Reading a nanobody interface with Gar1

The starting design is a 121-residue nanobody that sits against Gar1, an H/ACA RNA-protein complex protein from Caldisphaera, using all three CDR loops and part of its framework.

Target: MYNKKGEVLLPVPSNKKLELLGKPRNIIFNYILVNIENKGLKLKINSNVYDSKFNLIGKISDIIGNVNKPYAVVKLSKDKINMNDVFFVEVKRYWNRYHKR

Starting design: QVQLVESGGGLVQAGGSLRLSCAASGFTSDNTILHWYRQAPGKEREWVAAIIFAFGTTHYADSVKGRFTISRDNAKNTVYLQMNSLKPEDTAVYYCNVVKLNSDGKTDEYWGQGTQVTVSA

A model of the two together, with the target as the first chain:
């Protein structure tokens, strides 16, 4: 993991950043429902989800609930989940000086 | 090797403000996330807020959004938590928590000793 200055970077692609997803609600088999606690968050299916310690915990599988109380469904890639944790999700960085579509 | 020292706690009346500090020795890198947690008597430790150094982004639990703000003084290796419009429910010991990603891919976690915040009605 790297940048131009040789600094160690987070395990996140350079065209992405981490944003708050929210706190876990409950686990159902190999999925975990997560309260979406970040107003304006633009979630995409298959985005990586990390815990508070930078561990990958899974990928966004679905978004459910109503517009006022939405939930992310995360397909887990690890067995142990701290239900008192907070999760973060990869989103695109939109910060370049030229337009790419 | 990283030492975290919280300060700025105290007794304040409801509606008041406090600014907590987390001063760190030995970290300044973009491979860091700093969390604030709190723990009230008889309750589990609760996540409050975070700053992700690589992105410069701040994030807050719903219970504190709009009232608490994280800021950072890079020259002093210090992160602040400004707490406004305090409520009795904010009474807790507040902890600074740092997670660093090392070059070998492992993470190190550091905790401060905590600072007491008491909000009277």
């Amino acid at each position: 993991m790297y940048n131009k200055k040789g600094e160690v970077l987070l395990p996140v692609p350079s065209n992405k950043k981490l944003e708050l997803l929210g706190k876990p609600r409950n686990i159902i088999f190999n999925y975990i429902l997560v309260n979406i606690e970040n107003k304006g968050l633009k979630l995409k299916i298959n985005s990586n989800v990390y815990d508070s310690k930078f561990n990958l915990i899974g990928k966004i599988s679905d978004i459910i609930g109503n517009v006022n109380k939405p939930y992310a469904v995360v397909k887990l890639s690890k067995d142990k989940i701290n239900m008192n944790d907070v999760f973060f999700v990869e989103v695109k960085r939109y910060w370049n000086r030229y337009h790419k579509r | 090797q990283v030492q975290l020292v919280e300060s700025g706690g105290g007794l304040v009346q409801a509606g008041g403000s406090l600014r907590l500090s987390c001063a760190a020795s030995g970290f300044t890198s973009d491979n860091t996330i700093l969390h604030w947690y709190r723990q009230a008597p008889g309750k589990e430790r609760e996540w409050v807020a975070a700053i992700i150094f690589a992105f410069g982004t701040t994030h807050y639990a719903d219970s504190v959004k709009g009232r608490f703000t994280i800021s950072r003084d890079n020259a002093k290796n210090t992160v602040y938590l400004q707490m406004n419009s305090l409520k009795p429910e904010d009474t807790a010991v507040y902890y600074c928590n740092v997670v660093k990603l090392n070059s070998d891919g492992k993470t190190d976690e550091y905790w401060g000793q905590g600072t007491q915040v008491t909000v009277s009605a």

Numbering is sequential along each chain, not by an antibody scheme. All structures here are computed, and every verdict on binding comes from prediction rather than measurement.

The binder's Ile33, His35, Ile52 and His59 gather around target Phe88, while Ile33, Val99, Leu101 and Thr107 meet target Phe54. Binder Phe55 lies against target Leu10, Lys17, Leu18 and Arg93, and binder Glu109 forms a salt bridge with target Lys53. Each mutant is compared with the reference, the best design so far.

1. Q: What do Thr32→Ser, Ile33→Thr and Asn97→Ser do? A: They bring a large predicted loss, with no reliable placement on Gar1. Thr32 only grazes the target and Asn97 has no steady contact, but Ile33 packs against target Phe54 and Phe88. Putting a smaller, polar residue beside those rings is a plausible cause.

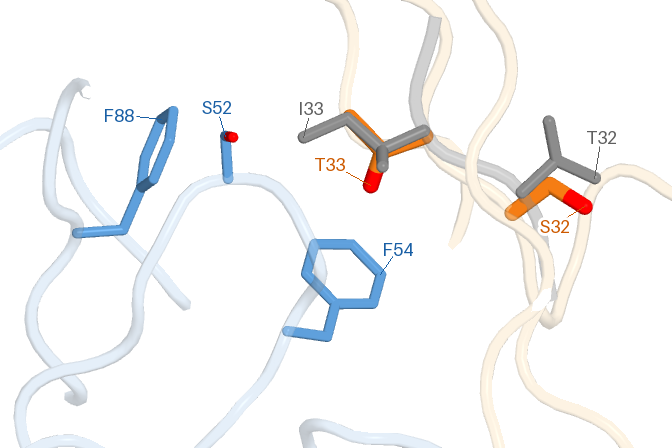
Ile33→Thr and Thr32→Ser near target Phe54 and Phe88, with old side chains gray, new ones orange and target residues blue. In every panel, a dashed line is a polar contact in that particular model; only those that persist from model to model count as bonds in the text.

2. Q: How do Thr32→Val, Phe55→Gly and Val99→Thr fare? A: Predicted affinity decreases sharply, and the pose becomes uncertain. Glycine removes the side chain lying along target Leu10, Lys17, Leu18 and Arg93, while Thr99 brings a hydroxyl to where valine meets target Lys53 and Phe54. Either could cost packing.

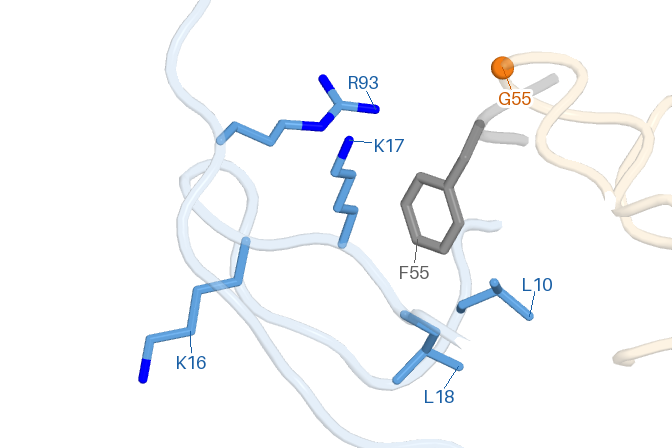
Phe55→Gly overlaid on the reference pose, with target Leu10, Lys17, Leu18 and Arg93.

3. Q: What about Leu101→Ile with Asp104→Ser, both in CDR3? A: This is a better predicted binder and becomes the reference. Ile101 keeps target Leu10 and Phe54 and trades Val8 for Pro11, so its branching may suit this nonpolar patch. Position 104 has no steady contact before or after. Elsewhere, binder Tyr37 gains a hydrogen bond to target Ser52 and Ile52 reaches target Leu18, while Val99 leaves target Phe54. Neither edit can claim the gain alone.

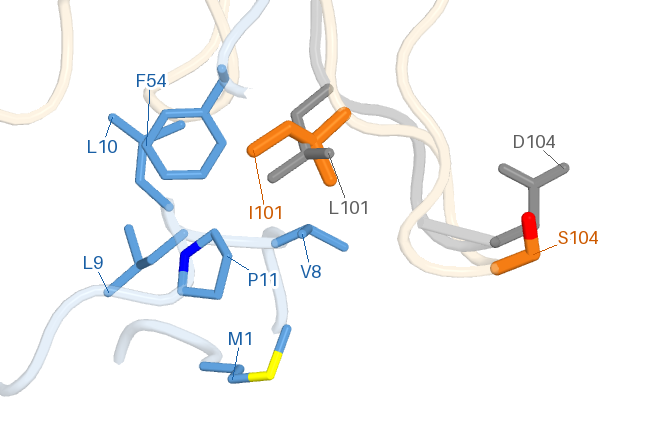
Leu101→Ile and Asp104→Ser, with target Val8, Leu10, Pro11 and Phe54.

4. Q: What follows from His35→Tyr and Thr107→Ser? A: A large predicted loss, without a dependable pose. His35 hydrogen-bonds to the backbone of target Ser52 and packs against that residue and Phe88, whereas Thr107 only brushes the target in this reference. The longer tyrosine may not fit the space histidine occupies.

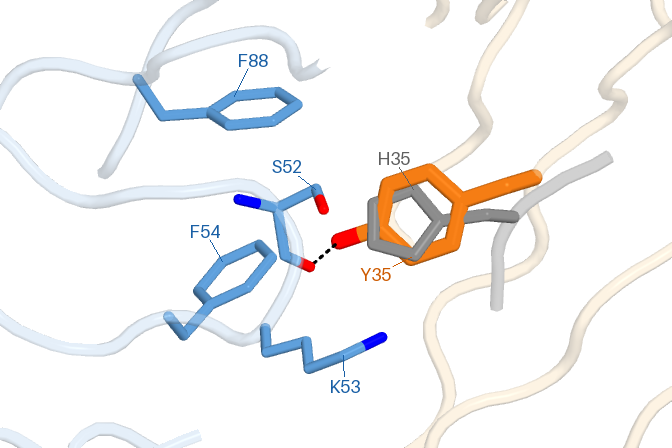
His35→Tyr beside target Ser52, Phe54 and Phe88.

5. Q: And His35→Tyr with Thr107→Trp and Glu109→Asp? A: Again the mutant is a far poorer predicted binder, with no settled placement. Tryptophan adds bulk near target Lys53, Phe54 and Asn55, and aspartate shortens the side chain paired with Lys53. The shared Tyr35 is suspect, though not isolated.

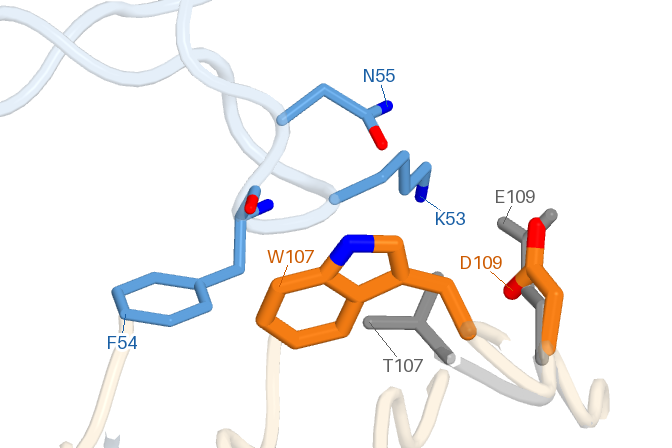
Thr107→Trp and Glu109→Asp overlaid on the reference pose, near target Lys53, Phe54 and Asn55.

6. Q: Where do Ala50→Tyr, Phe55→Asn and Ile101→Phe lead? A: Predicted affinity falls steeply, and no convincing complex emerges. Large rings replace Ala50, at the edge of target Phe88, and Ile101, against target Leu10, Pro11 and Phe54. They may crowd the interface, while the short Asn55 may cover less of target Leu10, Lys17 and Leu18.

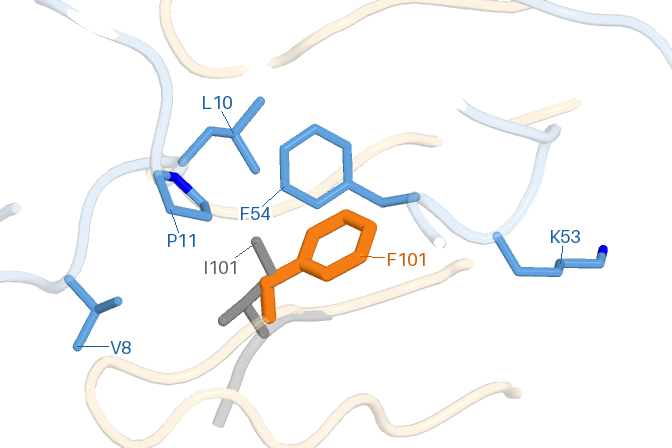
Ile101→Phe overlaid on the reference pose, among target Leu10, Pro11 and Phe54.

7. Q: What happens with Phe55→Gln, Thr57→Ser and Glu109→Ser? A: Predicted affinity increases, and all three are carried into the new reference. Gln55 still packs against target Leu10, Lys17 and Leu18, and adds a hydrogen bond to the Leu18 backbone, which a phenyl ring cannot make. Ser57 loses a faint touch on Leu18, and Ser109 stays against target Lys53 without the salt bridge.

Elsewhere, binder Glu46 gains a salt bridge with target Lys23, and Glu44 packs against target Asn84. Binder Ile52 shifts from target Leu18 to Phe54, and Ile101 leaves target Pro11 and Phe54. The glutamine's hydrogen bond is an attractive explanation, but the credit is shared.

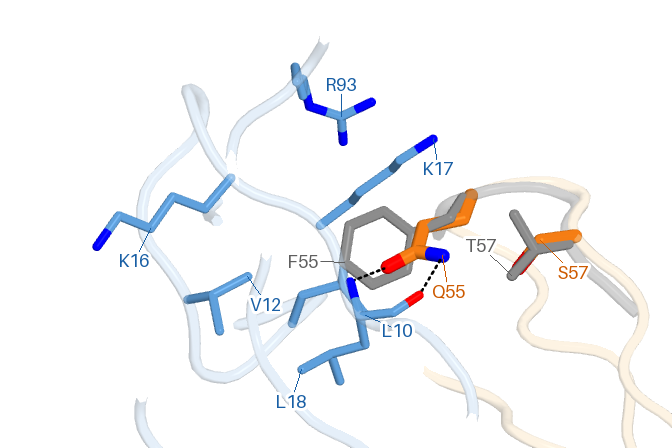
Phe55→Gln and Thr57→Ser, with target Leu10, Lys17 and Leu18.

8. Q: How does the design respond to Ile33→Ser and Thr107→Val? A: With a large predicted loss and an unresolved pose. Ile33 packs against target Phe54, and Thr107 now hydrogen-bonds to the backbone of target Lys53. Serine offers little nonpolar surface and valine has no hydroxyl, so both contacts are probably compromised.

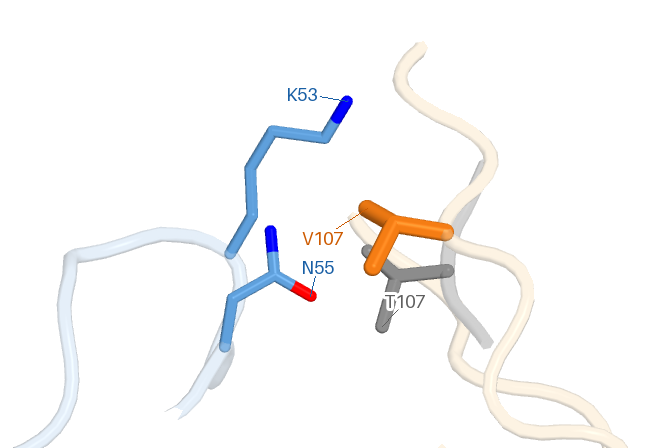
Thr107→Val overlaid on the reference pose, beside target Lys53 and Asn55.

9. Q: What comes of Ile52→Val and Ser109→Phe? A: A much poorer predicted binder, which cannot be placed with confidence. Valine takes a carbon from the side chain touching target Phe54 and Phe88, while phenylalanine adds a ring beside target Lys53. One may leave a gap and the other may crowd.

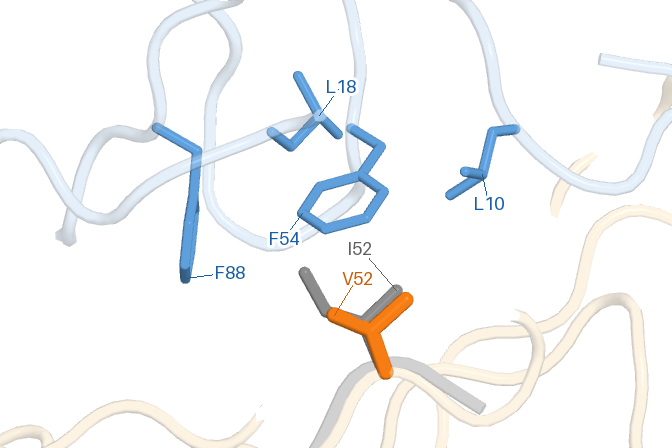
Ile52→Val overlaid on the reference pose, near target Phe54 and Phe88.

10. Q: What of His35→Ile, Asn102→Gln and Ser109→Thr? A: Predicted affinity decreases greatly, leaving the pose in doubt. The edits at 102, near target Val8, and 109, against target Lys53, are chemically modest. Isoleucine, however, cannot replace histidine's side-chain hydrogen bond to target Ser52, making it the likelier cause.

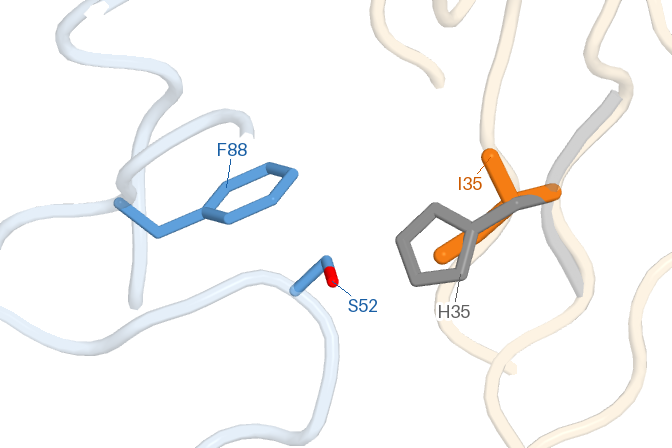
His35→Ile overlaid on the reference pose, with target Ser52 and Phe88.

11. Q: How do Asn31→Ile, Ile52→Val and His59→Arg perform? A: The predicted loss is large, and no trustworthy pose remains. Asn31 merely skirts target Val8 and Leu9, but His59 packs against target Glu19, Leu20 and Phe88. Arginine might pair with Glu19, yet it gives up a compact ring while Val52 trims the packing on the same Phe88.

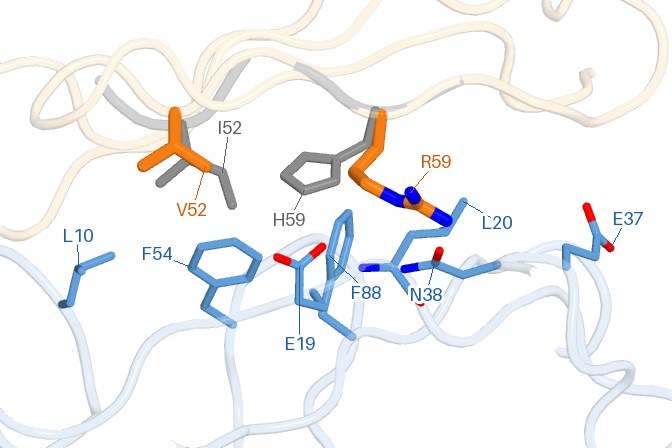
His59→Arg and Ile52→Val overlaid on the reference pose, with target Glu19, Leu20, Phe54 and Phe88.

12. Q: Suppose the edits are His35→Thr, Ile101→Met and Gly105→Ala? A: The mutant is a far poorer predicted binder with no firm placement. Threonine can hydrogen-bond but may be too short to reach target Ser52 and Phe88 as histidine does. The other edits reshape CDR3 near target Val8 and could also contribute.

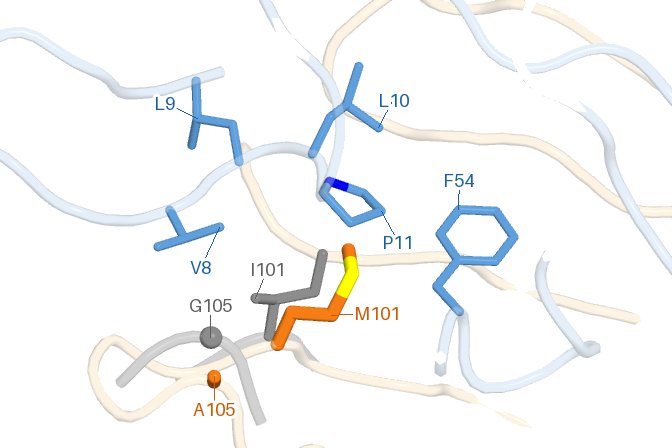
Ile101→Met and Gly105→Ala overlaid on the reference pose, near target Val8, Leu9 and Leu10.

13. Q: What do Ala54→Ser, Gln55→Glu and Asn102→Leu bring? A: A steep decrease in predicted affinity, and an uncertain pose. Serine adds polarity where Ala54 meets target Leu9 and Leu10. Glutamate keeps glutamine's shape but lacks its amide donor, which may break the bond to the target Leu18 backbone. Asn102 has little contact to lose.

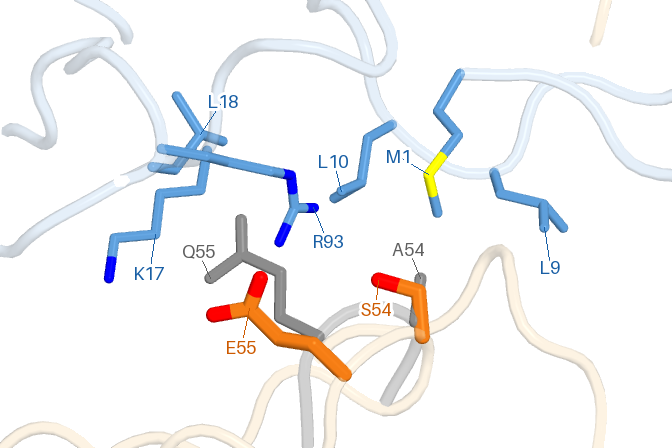
Gln55→Glu and Ala54→Ser overlaid on the reference pose, with target Leu9, Leu10, Lys17 and Leu18.

14. Q: What is the effect of Asn102→Leu, Ser103→Pro and Lys106→Arg? A: Predicted affinity decreases. Position 102 loses its light touch on target Val8, and the other two have no steady contact in either design. The contacts do not explain this loss, although proline could alter the shape of CDR3.

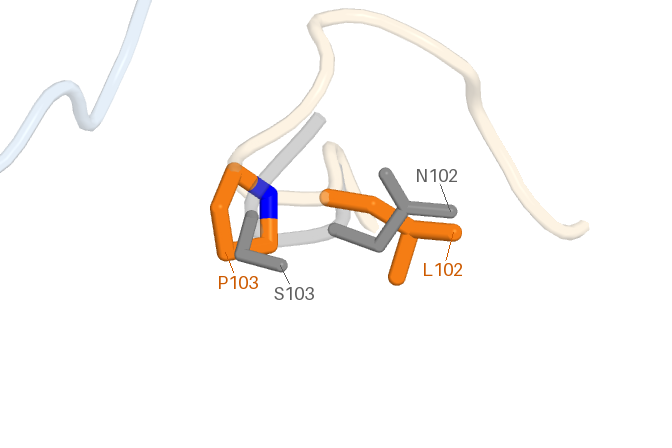
Ser103→Pro and Asn102→Leu, with no target residue close enough to draw.

15. Q: And Asp30→Pro, Val99→Phe and Thr107→Asp? A: They give a large predicted loss, with no credible placement. Phenylalanine enlarges a side chain already against target Lys53, and aspartate replaces the hydroxyl available to bond with that lysine's backbone. Proline may also constrain CDR1 near target Leu9.

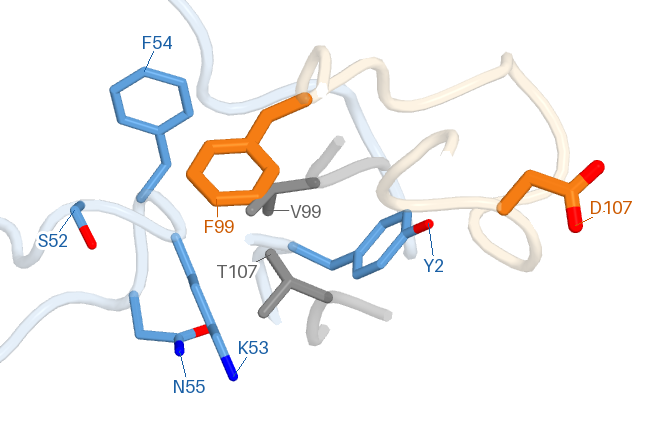
Val99→Phe and Thr107→Asp near target Ser52, Lys53 and Phe54.

16. Q: How do Ile52→Gly and Ile101→Ser turn out? A: Predicted affinity drops heavily, and the pose is no longer well defined. Ile52 packs against target Phe54 and Phe88, and Ile101 against target Val8. Stripping back both probably leaves too little hydrophobic contact.

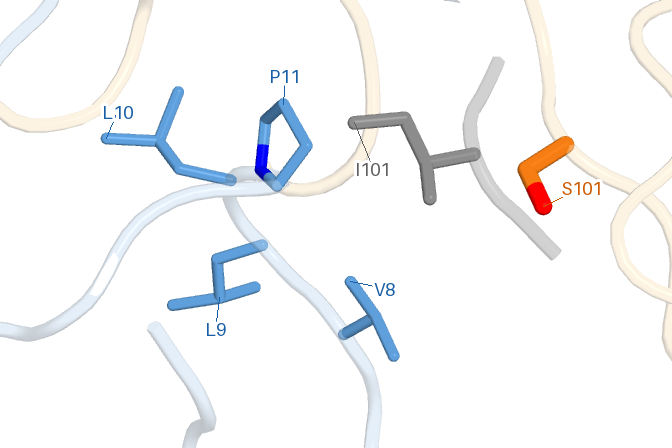
Ile101→Ser overlaid on the reference pose, beside target Val8, Leu10 and Pro11.

17. Q: What about Ile52→His, Ile101→Phe and Asn102→Met? A: This is a much poorer predicted binder, again without a reliable pose. Flat rings replace the isoleucines facing target Phe54, Phe88 and Val8, and methionine replaces a marginal contact. Together with the smaller replacements at 52 and 101, this suggests that shape matters as well as bulk.

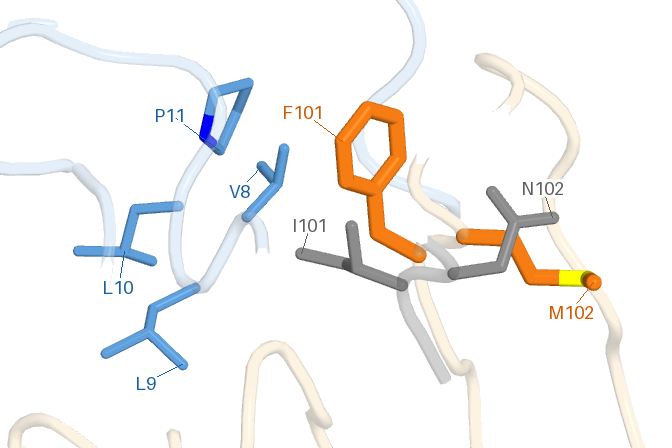
Ile101→Phe and Asn102→Met overlaid on the reference pose, near target Val8, Leu9 and Leu10.

18. Q: What results from Ala54→Tyr and Asn102→Thr? A: A predicted loss. Tyr54 keeps target Leu10 but loses Leu9, which Thr102 only brushes. Binder Ile52 moves from target Phe54 to Leu18, Gln55 loses target Leu10, and Asp62 stops packing against target Glu37, though Ile101 regains target Phe54. The larger ring may be displacing its CDR2 neighbours.

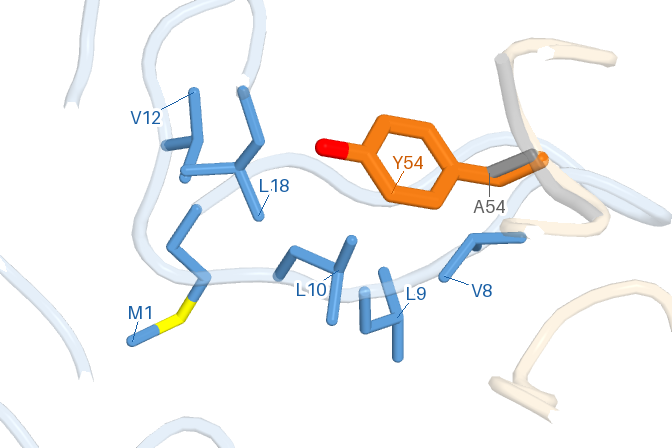
Ala54→Tyr near target Val8, Leu9, Leu10 and Leu18.

The best design overall is mutant 7, carrying Phe55→Gln, Thr57→Ser, Leu101→Ile, Asp104→Ser and Glu109→Ser. It shows a large predicted gain over the start, and its modelled interface is moderately confident.

Final design: QVQLVESGGGLVQAGGSLRLSCAASGFTSDNTILHWYRQAPGKEREWVAAIIFAQGSTHYADSVKGRFTISRDNAKNTVYLQMNSLKPEDTAVYYCNVVKINSSGKTDSYWGQGTQVTVSA

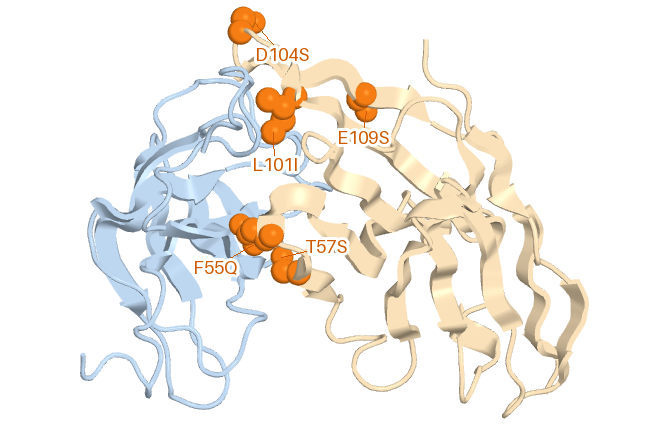
The final complex, with the target pale blue, the binder pale orange and side chains that differ from the start as orange spheres.

What does Gar1 want from a binder? Every mutant combines edits, so preferences at single positions are inferences. The predictions favor branched hydrophobic side chains, with Ile33 and Ile52 at the target's Phe54 and Phe88 patch and Ile101 by target Val8. They favor histidines at 35 and 59 against Phe88, a small Ala54 by target Leu9 and Leu10, and compact Val99 and Ser109 by target Lys53.

Around that packing, they favor side chains that hydrogen-bond to the target backbone: His35 to Ser52, Gln55 to Leu18 and Thr107 to Lys53. The framework contributes too, with Trp47 against target Leu20 and Val86, and Glu46 paired with target Lys23. The predictions argue against shrinking the isoleucines, replacing His35, removing those hydrogen-bond donors, or introducing large rings at binder positions 50, 54, 99, 101, 107 and 109.